Interviewer: The target is a RelE/ParE family toxin from a type II toxin-antitoxin system of Pseudomonadota: MPSSIESALFRKLEILDAAQAESDLRIPPGNRFEHLEGNLKGWCSIRVNKQYRLIFQWVDGVALNTYLDPHRY

The starting binder is a nanobody, numbered sequentially rather than by an antibody scheme: QLQLVESGGGLVQAGGSLRLSCTASGSAYYIGWFRQGPGKEREFVAVINIAKGITYYVDSVKGRFTISRDNAKNTLYLQMNSLKSEDTAVYYCAAVISKYSDERYWGKGTRVTVSS

Structure prediction before any mutation:
């Protein structure tokens, strides 16, 4: 994982740590916040970069079970 | 200047367990683990936000690795269970000391080899 991707990761983790509601996760629009479907129904995601996303369950204002997940955008 | 000292690496059979330690010389905002396997780029493994206690993992280690800490010893642990050959890597402790800085501090690394 190149060093530029590491910086993006920490920026997105800070967004996730600071958020109090789902609406906070839609800003900035580059987060591409979405509720996932299929076998990940009940999970949410925000974009880290072209190759990775964070996936998590949003429960009562907290991101639970958060994982860095490979994904193409 | 933050200093990070890792320990606990070694040789272990697949399916086995190891616990890595990282002792920090000062305060951090995020502290966690990265790893670099043979011929691969360094990859994120796990991190904790110290103030909030919230932990984050890469998908490939979910359910197998657990980050924890001992605040009195200023020490971070990585419990690695159900180890696989693809977990073979040099594991680096890494820290960010402020949300307002891009500076990252790195330990020298500790080698983990998982034999099949």
């Amino acid at each position: 994982m190149p060093s530029s991707i590491e910086s993006a990761l920490f920026r997105k983790l800070e967004i996730l740590d600071a958020a109090q509601a789902e609406s906070d996760l839609r800003i900035p629009p580059g987060n591409r916040f979405e509720h996932l479907e299929g076998n990940l129904k009940g999970w949410c995601s925000i974009r880290v970069n072209k190759q990775y996303r964070l996936i998590f369950q949003w429960v009562d204002g907290v991101a639970l079970n958060t994982y860095l997940d490979p994904h193409r955008y | 200047q933050l200093q990070l000292v890792e320990s606990g690496g070694g040789l272990v059979q697949a399916g086995g367990s190891l616990r890595l330690s990282c002792t920090a010389s000062g305060s951090a905002y995020y502290i966690g683990w990265f790893r670099q396997g043979p011929g691969k780029e360094r990859e994120f493994v796990a991190v904790i936000n110290i103030a909030k206690g919230i932990t984050y993992y890469v998908d490939s280690v979910k359910g197998r690795f657990t980050i924890s800490r001992d605040n009195a010893k200023n020490t971070l642990y990585l419990q690695m269970n159900s180890l696989k050959s693809e977990d073979t890597a040099v594991y680096y402790c890494a820290a960010v000391i402020s949300k307002y800085s891009d500076e990252r501090y790195w330990g020298k690394g500790t080698r983990v080899t998982v034999s099949s």

How does it sit?

Designer: It covers a target helix carrying Glu6, Phe10, Leu13, Glu14 and Asp17, while its own Tyr57 and Asp59 pair backbone to backbone with target Thr66 and Leu68. All structures and effects come from comparing computed models, not from measurements.

Interviewer: Binder Tyr30 rests on target Phe10 and Leu13, hydrogen bonding to Asp17 and the helix backbone. Binder Lys52 bonds to Asp17's backbone. Does Tyr30Phe/Lys52Gln make it stickier?

Designer: Yes, it's predicted to be stickier, and becomes the current lead. Phe30 keeps only the hydrophobic contacts, and Gln52 grazes target Asp17. Phenylalanine may suit that greasy patch, but this mutant alone can't separate the edits.

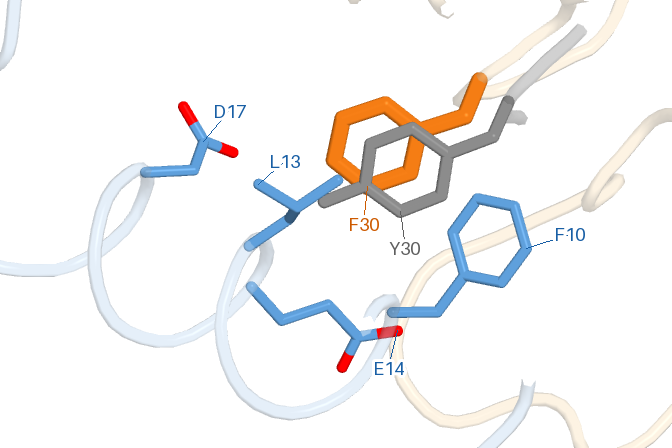
Tyr30Phe, with the old side chain gray, the new one orange, and target Phe10, Leu13, Glu14 and Asp17 blue. Throughout, dashed lines are the polar contacts of just the one model drawn; the discussion ignores those that don't recur across predictions.

Interviewer: Binder Asn49 hydrogen bonds to target Asp17. If built, would Asn49Gly beat the current lead?

Designer: Probably not; it's expected to fall far short. The pose shifts, target Asp17 bonds to nearby binder backbone instead, and binder Tyr29 loses its contacts. Asparagine probably keeps the helix aligned.

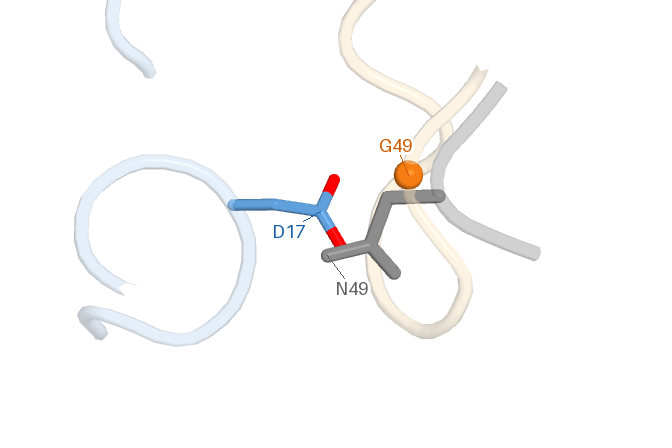
Asn49Gly near target Asp17, with the old binder laid onto the new pose.

Interviewer: Binder Phe30 covers target Phe10 and Leu13, and Asn49 holds target Asp17. What happens with Phe30Asp/Asn49His?

Designer: Predicted binding gets much weaker, with no reliable pose. A charge against hydrophobic residues looks costly, though either edit could be responsible.

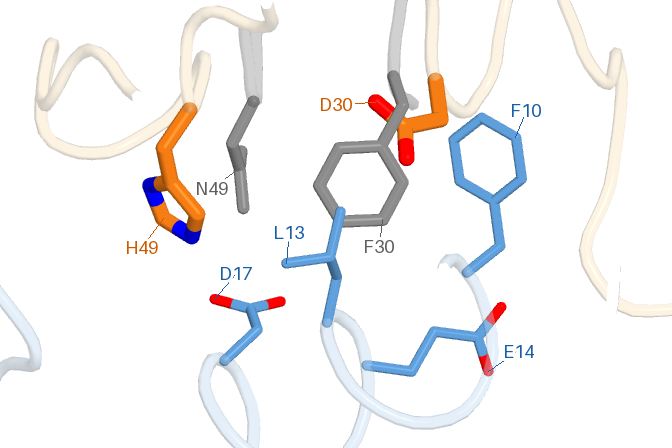
Phe30Asp/Asn49His laid onto the earlier pose, with target Phe10, Leu13, Glu14 and Asp17.

Interviewer: Binder Tyr29 lies against target Glu14 and Asp17 and, like Asn49, bonds to the latter. Does Tyr29His/Asn49Lys hurt?

Designer: Yes, it badly hurts predicted binding, and placement becomes uncertain. Replacing two partners of target Asp17 may cost more than a positive charge repays.

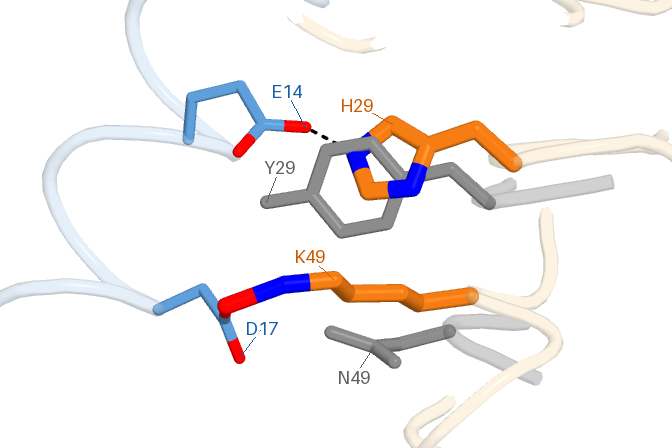
Tyr29His/Asn49Lys beside target Glu14 and Asp17.

Interviewer: Does Phe30Leu, replacing the ring against target Phe10 and Leu13, make the binder stickier?

Designer: No, far less sticky in the model, which can't place it confidently. Hydrophobicity alone seems insufficient; the ring's size and flatness probably matter.

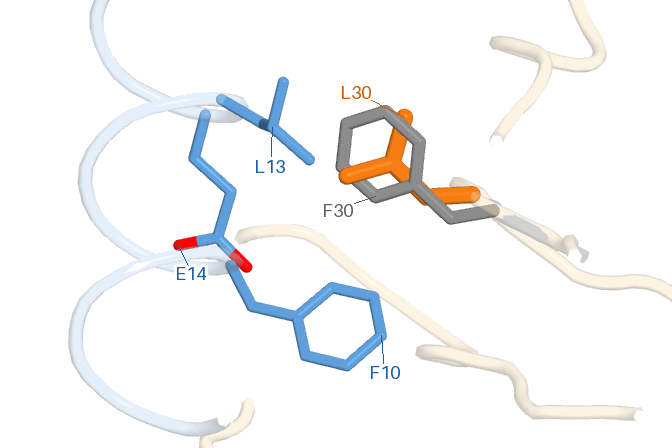
Phe30Leu with target Phe10, Leu13 and Glu14.

Interviewer: Binder Ile54 touches target Val62. Would an Ile54Ser mutant outdo the current lead?

Designer: Probably not; it's predicted to fall far behind, without a dependable pose. Small, polar serine may give up useful hydrophobic packing.

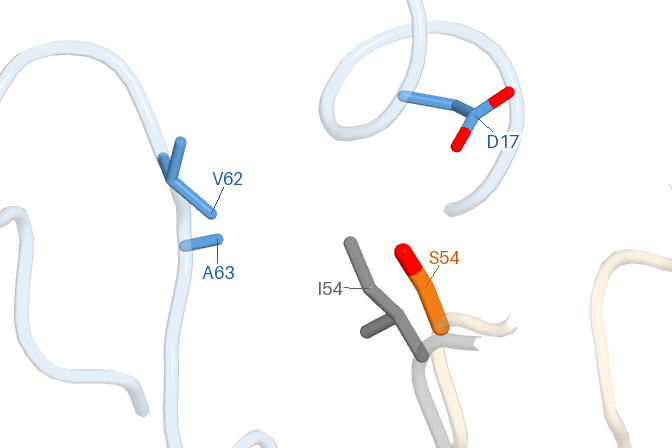
Ile54Ser with target Asp17, Val62 and Ala63.

Interviewer: What happens if Tyr29Lys replaces the ring lying on target Glu14 and Asp17?

Designer: Computed binding weakens sharply, and no clear pose emerges. Even beside two acids, charge apparently can't replace tyrosine's packing and hydrogen bond.

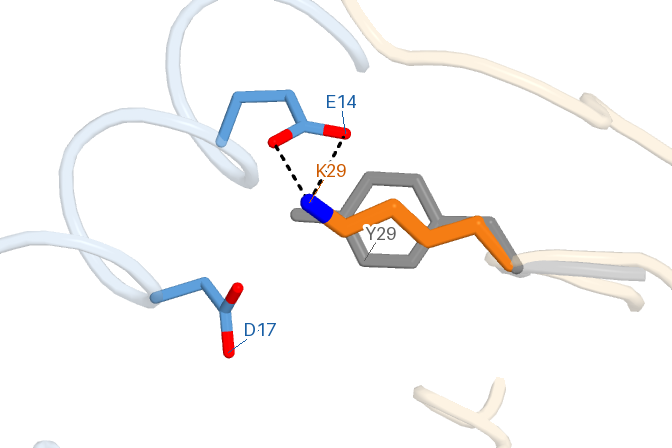
Tyr29Lys beside target Glu14 and Asp17.

Interviewer: In the current lead, binder Lys99 forms a salt bridge with target Asp17. Does Lys99Arg hurt?

Designer: Yes, it hurts predicted binding. The bridge survives, and binder Phe30 even gains contact with target Glu14, so the contacts don't explain the loss.

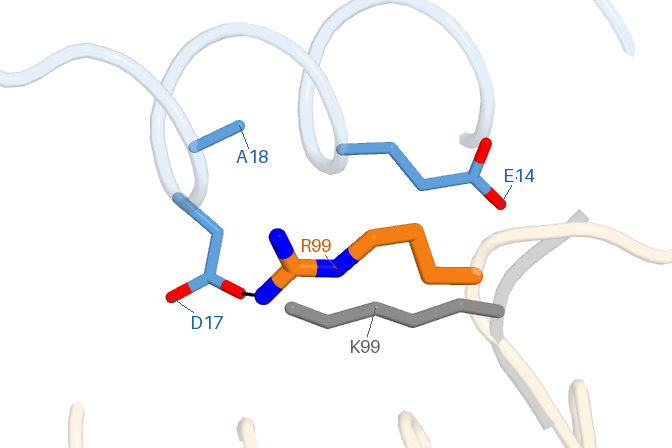
Lys99Arg with target Glu14, Asp17 and Ala18.

Interviewer: Does Phe30His, changing the ring on target Phe10 and Leu13, make it stickier?

Designer: No, it's predicted to be much less sticky, with no trustworthy pose. Histidine is probably too small or polar for this patch.

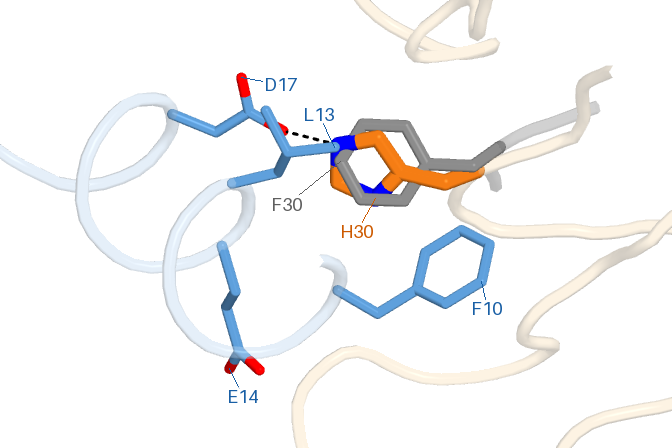
Phe30His with target Phe10, Leu13, Glu14 and Asp17.

Interviewer: Binder Tyr56 leans on target Leu13 and Thr66. If built, would Tyr56Ile beat the current lead?

Designer: Probably not; it's expected to fall far short. Isoleucine touches both residues too, so the contacts offer no explanation, though a broad ring may fill the space better.

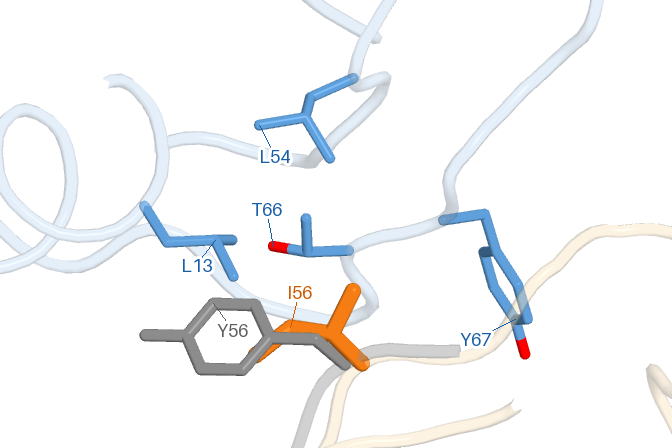
Tyr56Ile with target Leu13, Leu54, Thr66 and Tyr67.

Interviewer: Binder Val96 meets target Phe10. What happens with Val96Trp?

Designer: Modelled binding gets much weaker. Tryptophan keeps that contact and also reaches target Glu14, but its bulk may crowd the interface.

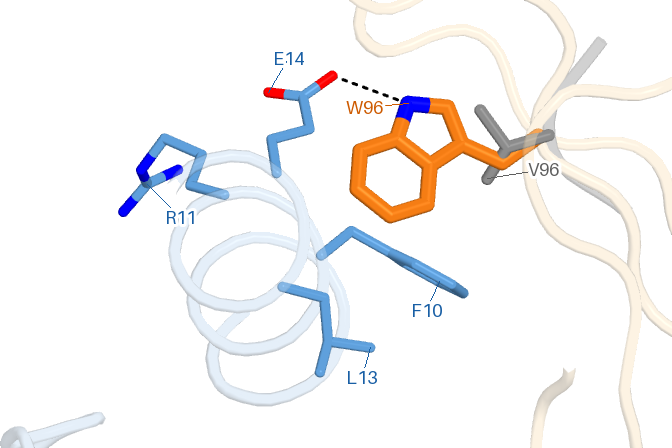
Val96Trp with target Phe10, Arg11, Leu13 and Glu14.

Interviewer: Does Lys99Val, at the lysine bridging to target Asp17, hurt?

Designer: Yes, predicted binding suffers greatly, and the pose is unresolved. Losing the charge probably contributes, though arginine's result suggests lysine's shape matters too.

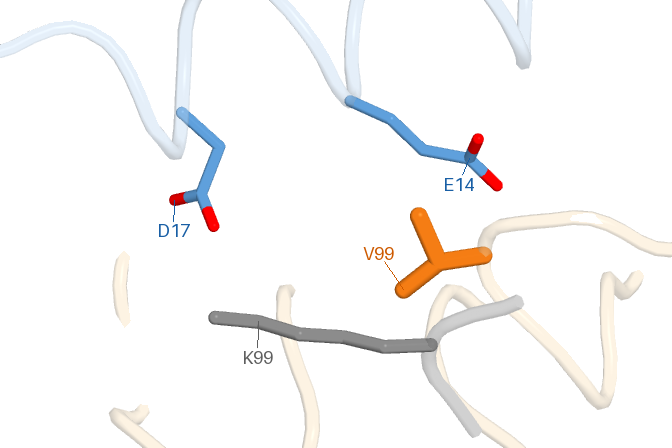
Lys99Val beside target Glu14 and Asp17.

Interviewer: Binder Gln52 only brushes target Asp17. Does Gln52Lys make it stickier?

Designer: Yes, stickier by prediction, and this becomes the current lead. The restored lysine lies against target Asp17, adding a salt bridge and a hydrogen bond to its backbone, which plausibly help here. Only Tyr30Phe now differs from the start, so it earns the earlier credit.

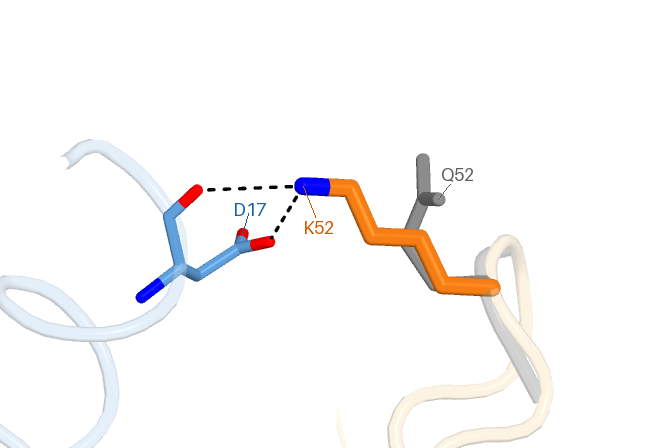
Gln52Lys beside target Asp17.

Interviewer: Binder Val47 scarcely reaches target Phe10 and Leu13. Would Val47Ile beat the current lead?

Designer: Probably not; they're predicted to be about even, so valine stays. Isoleucine gains contact with target Phe10 while binder Phe30 loses it, perhaps an equal trade.

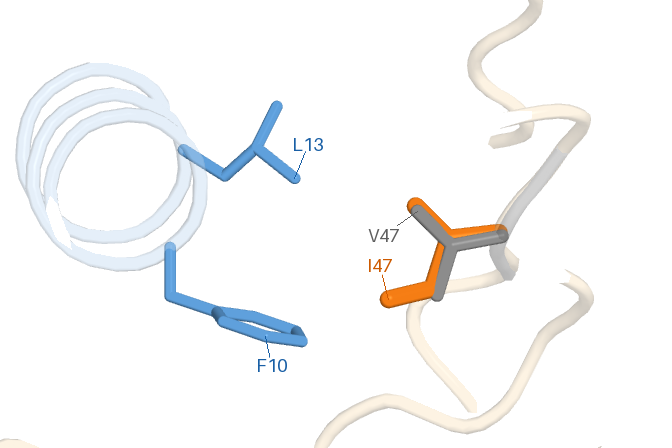
Val47Ile with target Phe10 and Leu13.

Interviewer: Binder Lys52 holds target Asp17, and Tyr56 touches target Leu13 and Thr66. What happens with Lys52Gly/Tyr56Ile?

Designer: Predicted binding drops steeply, leaving no convincing pose. Tyr56Ile is already damaging alone, so glycine's share is unclear.

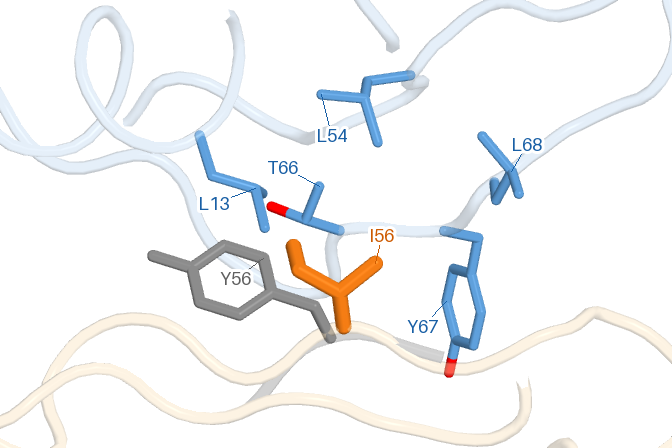
Tyr56Ile with target Leu13, Leu54, Thr66, Tyr67 and Leu68.

Interviewer: Binder Tyr100 hydrogen bonds through its backbone to target Glu14. Does Tyr100Gly hurt?

Designer: No, it helps predicted binding, and joins the current lead. The same bond remains, so the contacts don't explain the gain. Glycine might let the loop settle more comfortably.

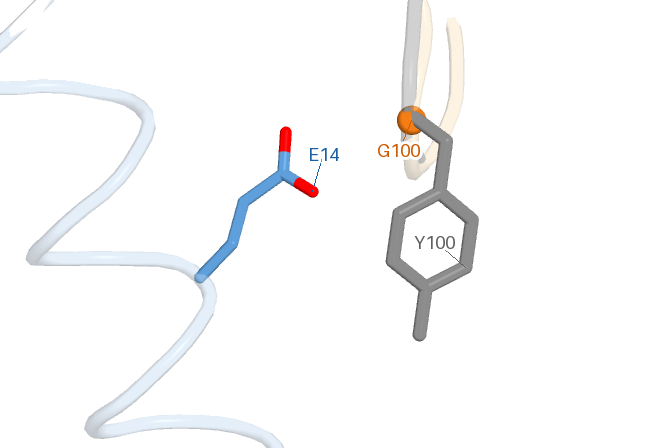
Tyr100Gly beside target Glu14.

Interviewer: Binder Lys52 still bonds to target Asp17's side chain and backbone. Does Lys52Asn make it stickier?

Designer: No, about equally sticky in the model, so lysine stays. Asparagine hardly reaches Asp17, suggesting those bonds are dispensable, at least with binder Gly100 present.

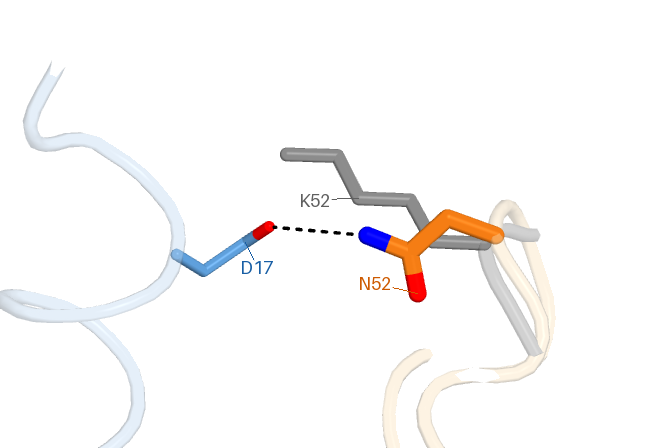
Lys52Asn beside target Asp17.

Interviewer: Binder Val47 grazes target Phe10 and Leu13, and binder Arg104 rests on Phe10. If built, would Val47Leu/Arg104Asp beat the current lead?

Designer: Probably not; it's expected to fall short. Leu47 packs against target Phe10, but Asp104 sits near target Glu6. Repulsion is a plausible cause, though neither edit is isolated.

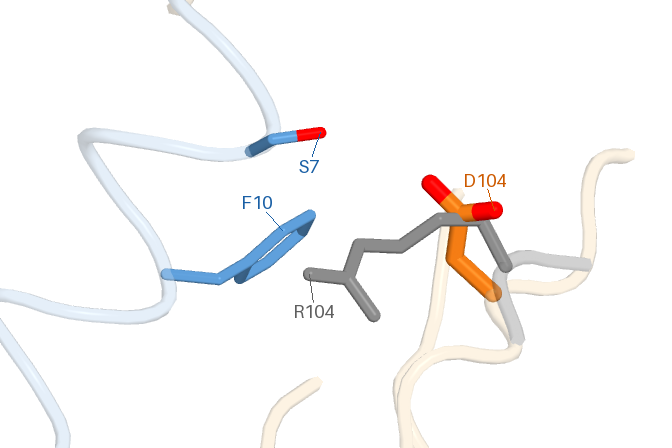
Arg104Asp with target Ser7 and Phe10.

Interviewer: Binder Tyr29 still covers target Glu14 and bonds to Asp17. What happens with Tyr29Leu?

Designer: Predicted binding gets much weaker. Leucine makes no lasting target contact, although binder Phe30 picks up target Glu14. Tyrosine's reach and hydroxyl probably both count.

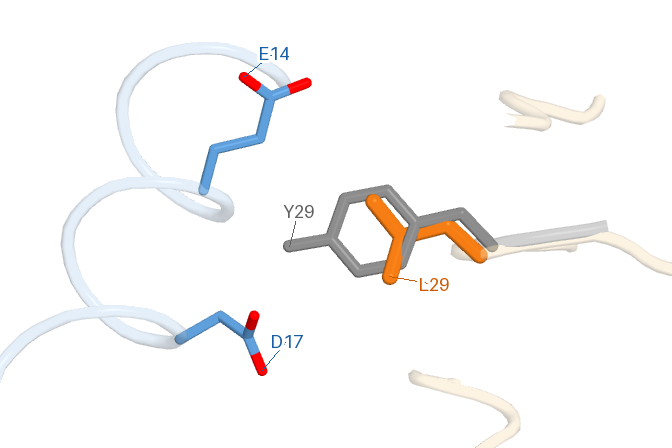
Tyr29Leu beside target Glu14 and Asp17.

Interviewer: Which design comes out best?

Designer: The one carrying Tyr30Phe/Tyr100Gly, predicted to bind far better than the start, with a confidently modelled interface: QLQLVESGGGLVQAGGSLRLSCTASGSAYFIGWFRQGPGKEREFVAVINIAKGITYYVDSVKGRFTISRDNAKNTLYLQMNSLKSEDTAVYYCAAVISKGSDERYWGKGTRVTVSS

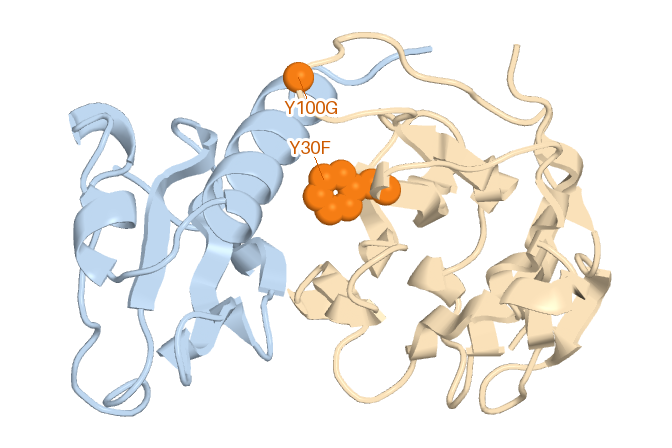
The final complex, with the target pale blue, the binder pale orange and the changes from the start as orange spheres.

Interviewer: So what does this target want from a binder?

Designer: The predictions favor well-fitted hydrophobic cover for target Phe10 and Leu13, from binder Phe30, Tyr56 and a compact Val96, with Ile54 kept nearby. Around target Glu14 and Asp17, they favor binder Tyr29, Asn49 and Lys99, plus glycine at 100, where the backbone makes the bond. Binder position 52 accepts lysine or asparagine, and 47 valine or isoleucine. The backbone pairing with target Thr66 and Leu68 and binder Arg42's salt bridge to target Glu6 remain in the best design, though no mutant probes them.

The predictions argue against replacing the binder's rings at 29, 30 and 56 with aliphatic or smaller polar side chains, against tryptophan's bulk at 96, and, tentatively, against an acid near target Glu6.